# Side-chain swaps in a minibinder against pyrimidine/purine nucleoside phosphorylase

The target is bacterial pyrimidine/purine nucleoside phosphorylase.

Target sequence: MSQFTNVAITKEANIYFDGNVTSRSVHFADGTKKTLGIMLPGDYEFNTGAKELMEILSGDLEIQLVGEEWRKISAGESFEVPANSSFKLKIYKITDYCCSFLG

Starting binder sequence: SNMADKMFDVLTDEQREELLNAFGGDEDKVKELKEKLEEFFDENGADDFDFKMREKVEKLYDFLYKEFKDDGEDAMKELKLFVNNFMRYENQ

All structures and outcomes are computed rather than measured, with each effect judged by how one predicted interface scores against another.

## Helices 2 and 5 and the nearby loops

What does Asn85Gln/Met87Lys do in the binder's helix 5? The variant is predicted to bind far more weakly than the start, which remains the working design. Originally, binder Asn85 rests against target Phe46 and hydrogen-bonds to the side chain and backbone of target Asn47, while binder Met87 lies against target Tyr16. The variant has no reliable placement on the target, so its contacts cannot show which swap is responsible.

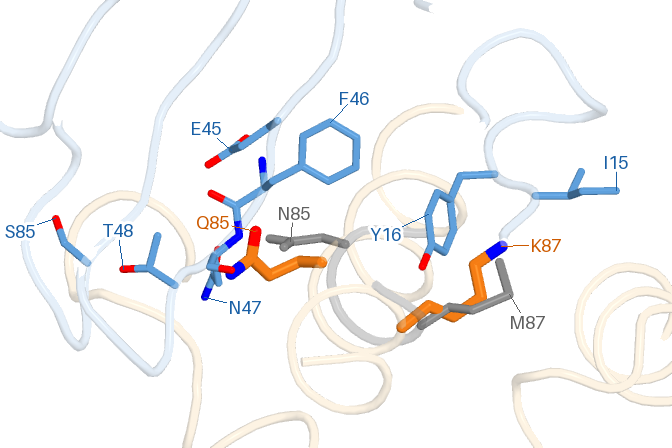
Asn85Gln/Met87Lys overlaid on the earlier pose near target Tyr16, Phe46 and Asn47, with old side chains gray, new ones orange and target residues blue. In every panel, a dashed line is a polar contact in that particular model; the text goes by what most predictions agree on, which may be fewer bonds.

How does the binder fare with Gln15Thr/Gln92Leu? It scores far below the working design, and its position becomes uncertain. Gln15, in binder helix 2, normally hydrogen-bonds to target Glu45 and Asn47, and the binder's terminal Gln92 touches target Phe101. Threonine may be too short to make the same bonds, though its effect cannot be separated from the leucine's.

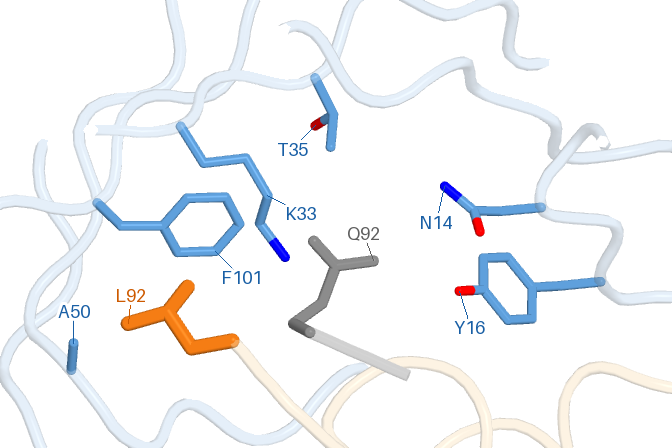
Gln92Leu overlaid on the earlier pose near target Lys33, Ala50 and Phe101.

What follows from Leu11Val/Gln15Val in the binder? Predicted binding is weaker. Binder loop residue 11 only grazes target Asn47 as either leucine or valine. Binder Val15, however, has no polar side-chain group and gives up the hydrogen bonds to target Glu45 and Asn47. That loss is the likelier cause, and a new contact between binder Arg88 and target Phe87 does not make up for it.

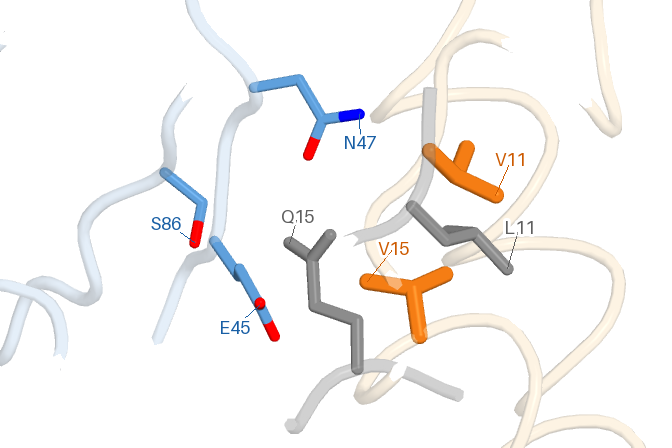
Leu11Val/Gln15Val beside target Glu45, Asn47 and Ser86.

Where does Lys52Met/Leu81Glu leave the binder? It is far inferior by the score, with no dependable bound arrangement. In the working design, binder Lys52 sits in a loop and hardly reaches target Asn14, while Leu81 in helix 5 leans on target Phe17. A carboxylate probably suits that aromatic ring less well than leucine does, but neither swap is tested alone.

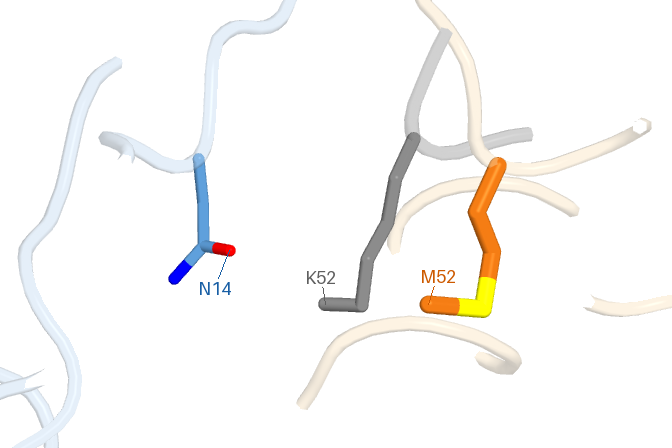
Lys52Met overlaid on the earlier pose near target Asn14.

What happens when the binder takes Val10Leu/Asn85Met/Arg88Met? This variant is predicted to bind more weakly. In binder helix 1, Leu10 keeps the backbone hydrogen bond to target Asn47 and adds packing against it. Binder Met85 loses the bonds to that asparagine and touches target Glu45 instead. Binder Met88 still meets target Tyr16 and Phe46 but cannot form arginine's salt bridge with target Glu52. The lost polar contacts seem to outweigh the added packing.

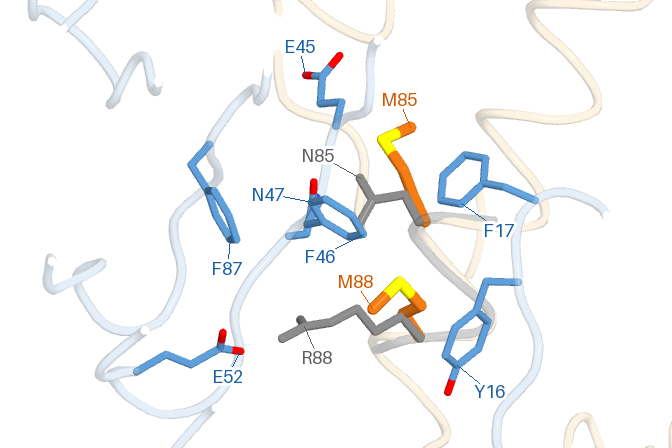
Asn85Met/Arg88Met among target Tyr16, Glu45, Phe46, Asn47 and Glu52.

## Helix 5 and the surface around target Tyr16 and Phe46

How does Arg54Phe/Arg88Phe/Tyr89Phe affect the binder? Predicted binding is much weaker, and no trustworthy complex emerges. Arg54, in binder helix 4, had touched target Ile15. In helix 5, the swaps remove the charge that binder Arg88 pairs with target Glu52, and the hydroxyl of binder Tyr89, which lies along target Asn47, Thr48 and Gly49. Any of these changes could contribute.

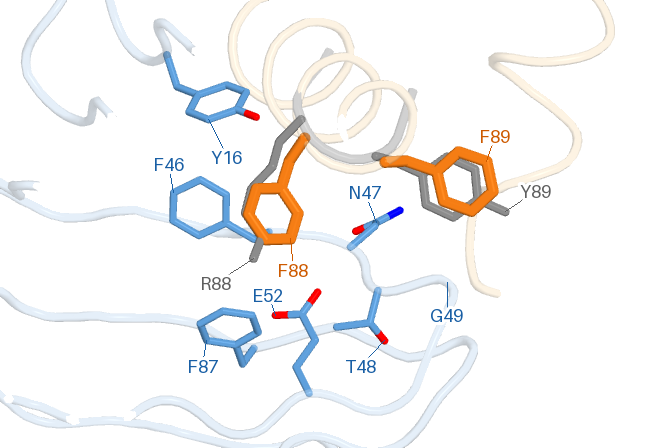
Arg88Phe/Tyr89Phe near target Tyr16, Phe46, Thr48 and Glu52.

What comes of the binder swaps Thr12Leu/Gln15His/Asn85His? The variant scores far below the working design, still the starting sequence, and cannot be placed with confidence. Binder Thr12 is a loop residue with only glancing contacts, but Gln15 and Asn85 both hydrogen-bond to target Asn47. Histidine can also form hydrogen bonds, yet its rigid ring may not reproduce the geometry of these amides.

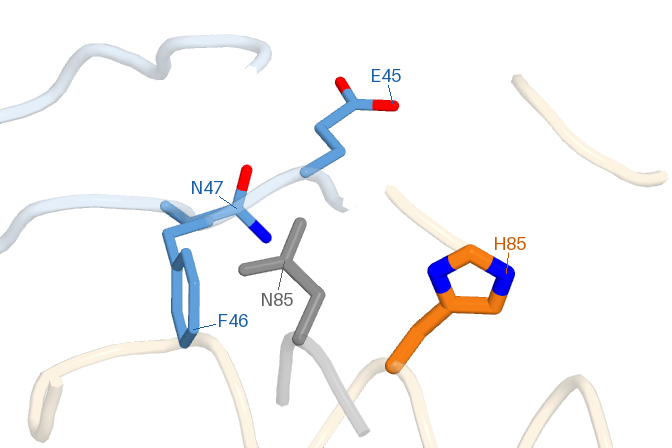
Asn85His beside target Glu45, Phe46 and Asn47.

What does Met87Lys/Arg88Trp do in the binder's helix 5? It is predicted to bind more tightly and becomes the working design. Binder Trp88 keeps arginine's contacts with target Tyr16 and Phe46 and extends to target Met54, Phe87 and Tyr97. A hydrogen bond to target Glu52 replaces the salt bridge, so the indole appears to satisfy both the hydrophobic lining and the acid of this pocket.

Binder Lys87 stays against target Tyr16 and adds a hydrogen bond to the backbone of target Ile15. Nearby, binder Asn85 trades its side-chain bonds to target Asn47 for a bond between backbones, and binder Tyr89 gains one too. The tryptophan looks like the main contributor, although the two swaps are not separated.

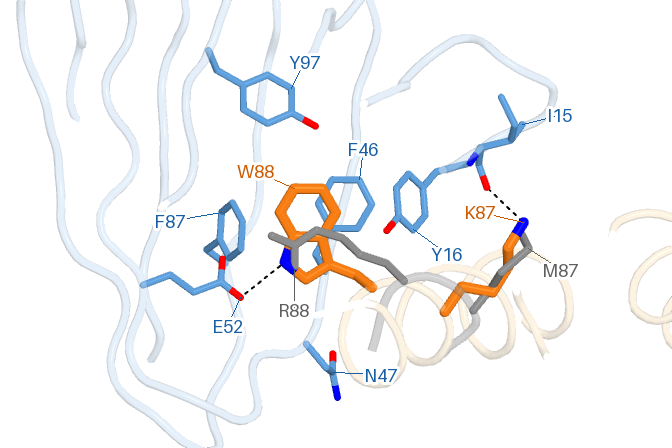
Met87Lys/Arg88Trp among target Ile15, Tyr16, Phe46, Glu52, Phe87 and Tyr97.

How does the binder respond to Leu81Lys/Asn84Gly/Asn85Gln? It is far inferior to the new working design by the score and lacks a well-defined pose. Before these helix 5 swaps, binder Leu81 and Asn84 both contact target Phe17, and binder Asn85 lies along target Glu45, Phe46 and Asn47. Charge, flexibility and side-chain length all change together, and there are no reliable new contacts to explain the drop.

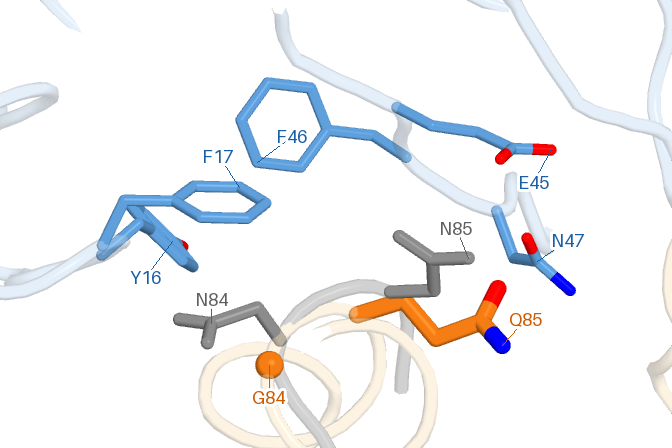
Asn84Gly/Asn85Gln overlaid on the earlier pose near target Phe17, Phe46 and Asn47.

What about Leu81Lys/Asn85Gln, with binder Asn84 left in place? Predicted binding is again much weaker, and the placement is again unreliable. Glycine is therefore not required for the loss. Putting a charge where binder Leu81 meets target Phe17 may be costly here, though the longer amide at binder position 85 could also play a part.

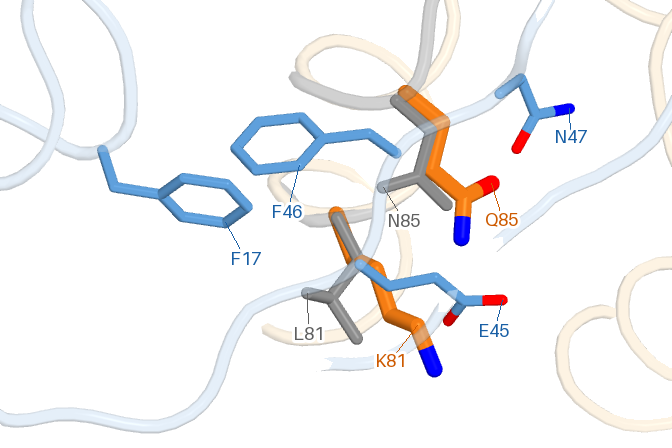
Leu81Lys/Asn85Gln overlaid on the earlier pose near target Phe17, Glu45 and Asn47.

What is the effect of Leu11Pro/Gln92Phe in the binder's loops? The variant scores far below the working design, with no convincing docked position. Binder Leu11 scarcely meets target Asn47, but proline could distort the adjacent backbone, through which binder Val10 bonds to that residue. Alternatively, a bulky ring may fit poorly at the binder's tail, where Gln92 contacts target Lys33 and Phe101.

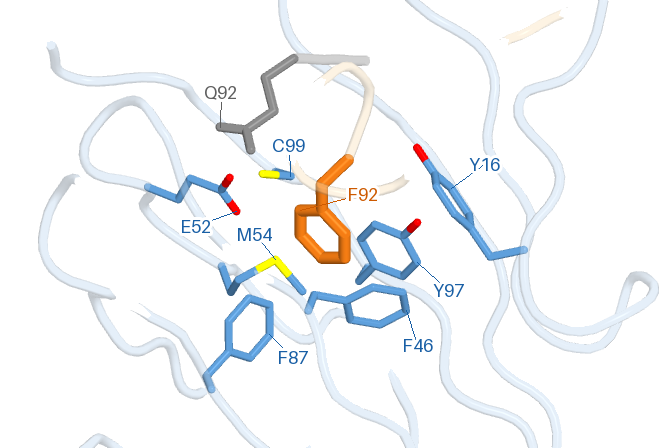
Gln92Phe overlaid on the earlier pose near target Tyr16, Phe46, Met54 and Tyr97.

## Along target Glu45, Phe46 and Asn47

How does a binder carrying Gln15Lys/Asn85Tyr compare? It is predicted to bind far more weakly, and its pose is uncertain. Binder Lys15 could in principle pair with target Glu45, but its side chain cannot accept a hydrogen bond as glutamine's can. Tyrosine may also be too large where binder residue 85 lies backbone to backbone with target Asn47.

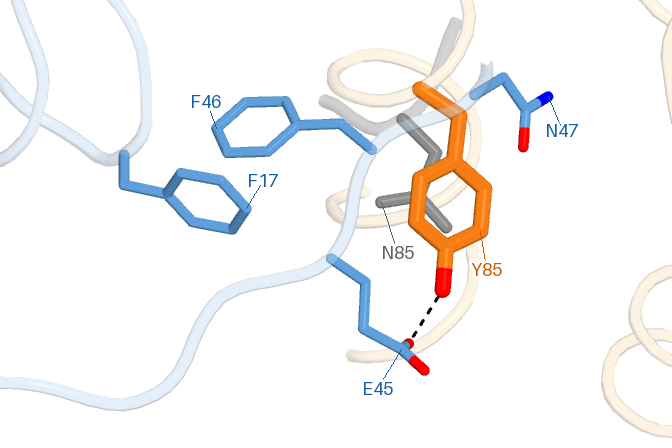
Asn85Tyr beside target Phe17, Glu45, Phe46 and Asn47.

What do the binder swaps Asn85His/Trp88Met/Asn91Leu bring? Predicted binding is far weaker, with no credible complex to inspect. Methionine lacks the broad ring that binder Trp88 fits into the pocket and the NH it offers target Glu52. Leucine cannot make the side-chain hydrogen bond from the binder's tail residue Asn91 to target Tyr16, and histidine alters the fit beside target Asn47. The cost may be shared.

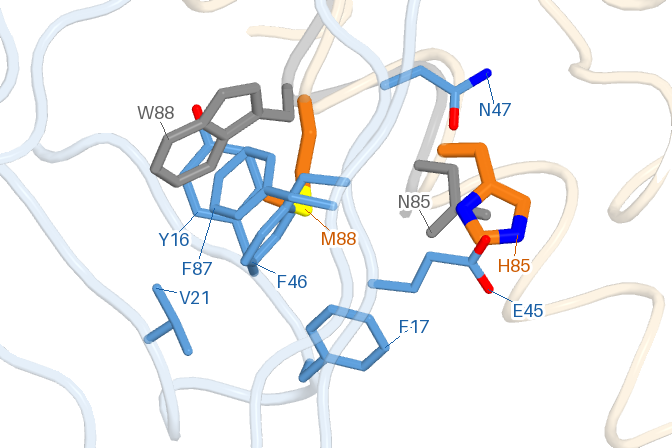
Asn85His/Trp88Met overlaid on the earlier pose near target Tyr16, Phe46, Asn47 and Phe87.

Where does Asn84Gly/Asn85Gln leave the binder? It scores above the working design, and both swaps are carried forward. Binder Gln85 still lies along target Glu45, Phe46 and Asn47, and now bonds to Asn47 through its side chain instead of its backbone. Binder Gly84 gives up the packing and hydrogen bond at target Phe17, while binder Leu81 shifts from that ring to target Glu45.

Losing the side chain at 84 may let the helix settle in a way that accommodates glutamine. The earlier variant with these same swaps plus Leu81Lys scores far lower, which identifies the lysine as harmful in that setting.

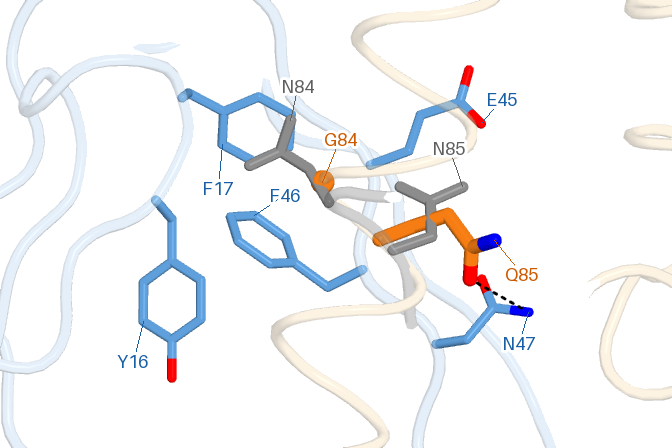
Asn84Gly/Asn85Gln beside target Tyr16, Phe17, Glu45, Phe46 and Asn47.

## The edge near target Val66, Ser86 and Lys88

What happens with Thr12Gln/Leu81Lys/Glu90Leu in the binder? The variant is superior by the score and becomes the working design. Where threonine only skimmed the surface, the longer binder Gln12 rests on target Val66 and Ser85 and hydrogen-bonds to the backbone of target Asn84. Binder Lys81 forms a salt bridge with target Glu45, and binder Trp88 also reaches target Met39. Binder Gln85 switches to a backbone bond with target Asn47.

Binder residue 90, in helix 5, has no lasting target contact before or after. Since Lys81 is harmful without the other two swaps, at least one of them changes its effect, and the contacts point to Gln12 as the likelier.

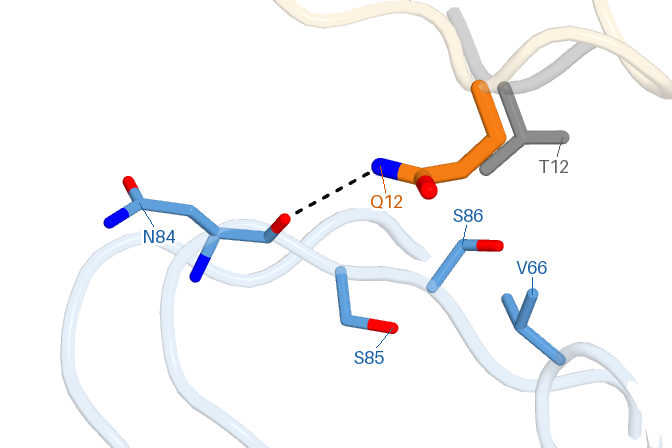
Thr12Gln beside target Val66, Asn84, Ser85 and Ser86.

How does the binder fare with Gln12Thr/Gln85Asn, which restores two starting residues? It is predicted to bind much more weakly. Binder Thr12 loses the bond to target Asn84 and only brushes target Val66 and Ser86. Binder Asn85 touches target Glu45 but no longer holds target Phe46 or Asn47. In this setting, glutamine's reach seems to matter at one or both positions.

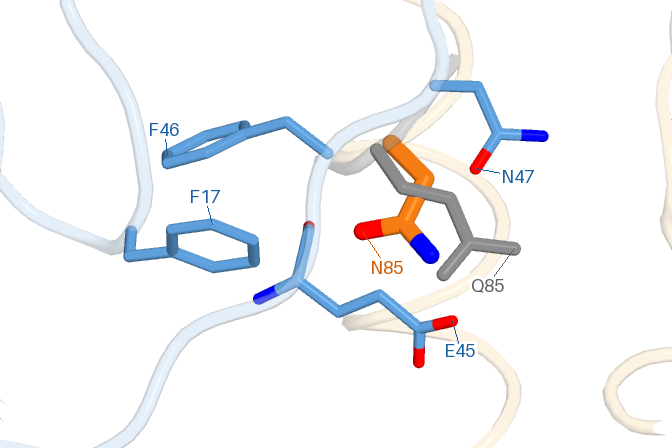
Gln85Asn near target Phe17, Glu45, Phe46 and Asn47.

What results from Gln15Leu/Lys87Met in the binder? The variant scores far below the working design. Binder Leu15 fits against target Glu45 and Ser86 but forfeits the hydrogen bonds to target Glu45 and Asn47. Binder Met87 stays on target Tyr16 without bonding to target Ile15. The backbone bonds from binder Gln85 and Tyr89 to target Asn47 also disappear, suggesting that the replaced polar side chains help align the wider interface.

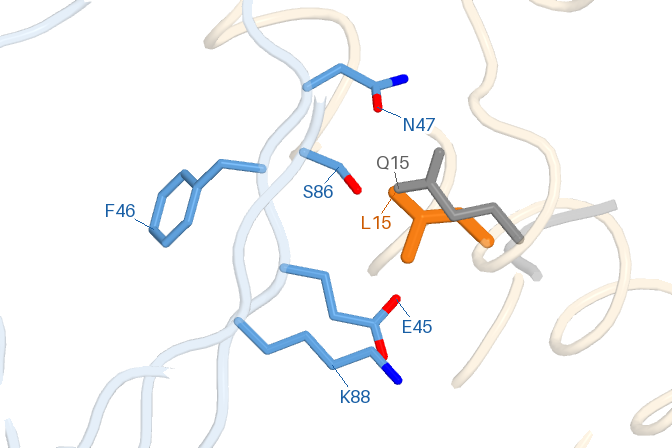
Gln15Leu among target Glu45, Asn47, Ser86 and Lys88.

What does Gln12Thr/Glu18Lys/Gln85Asn do to the binder? Predicted binding is far weaker. In helix 2, binder Glu18 sits near the like-charged target Glu45 but forms a salt bridge with target Lys88. Lysine turns that pairing into a likely repulsion, and the bridge from binder Lys81 to target Glu45 is lost too. Binder residues 12 and 85 again lose their hydrogen bonds, and since those two swaps are already very costly together, the charge reversal's share is unclear.

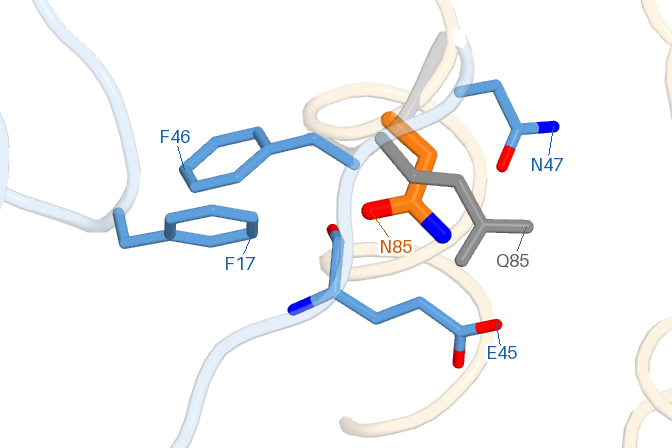
Gln85Asn beside target Phe17, Glu45, Phe46 and Asn47.

## The whole interface

The best design overall carries Thr12Gln/Leu81Lys/Asn84Gly/Asn85Gln/Met87Lys/Arg88Trp/Glu90Leu. Its interface is modelled with confidence, and it is predicted to bind far more tightly than the start.

Final binder sequence: SNMADKMFDVLQDEQREELLNAFGGDEDKVKELKEKLEEFFDENGADDFDFKMREKVEKLYDFLYKEFKDDGEDAMKELKKFVGQFKWYLNQ

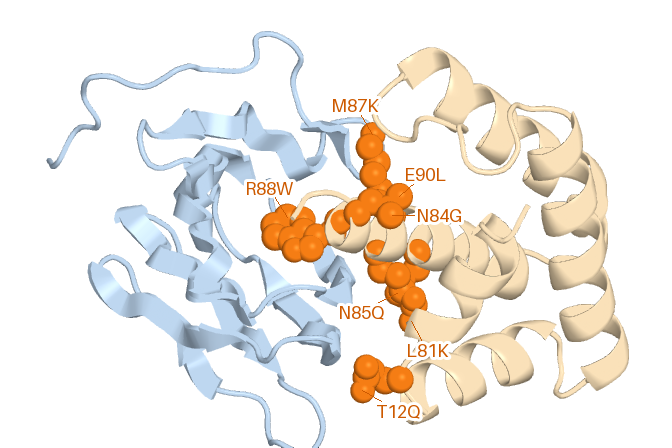
The final complex, with the target pale blue, the binder pale orange and side chains that differ from the start as orange spheres.

The predictions favor a large aromatic side chain with a hydrogen-bond donor at binder position 88. Tryptophan there fills the pocket formed by target Tyr16, Met39, Phe46, Met54, Phe87 and Tyr97 while bonding to target Glu52. Beside it, binder Lys87 supplies both packing on target Tyr16 and a bond to the target backbone.

They also favor a polar network around target Asn47, made by the side chain of binder Gln15 and the backbones of binder Val10, Gln85 and Tyr89. Glutamine at 85 scores well only alongside Gly84, and lysine at 81, paired with target Glu45, only once Gln12 and Leu90 are present. At the edges, the preferred design has a long amide at binder position 12, acids at 14 and 18 facing target Lys88, lysine at 80 facing target Asp18, and amides at 91 and 92 near target Lys33.

The predictions argue against replacing binder Gln15, placing rings or methionine at 85, using methionine or phenylalanine at 88, or making the tail hydrophobic. Each of these cautions comes from variants with several swaps, but together they suggest that this target rewards added packing when its polar groups keep their partners.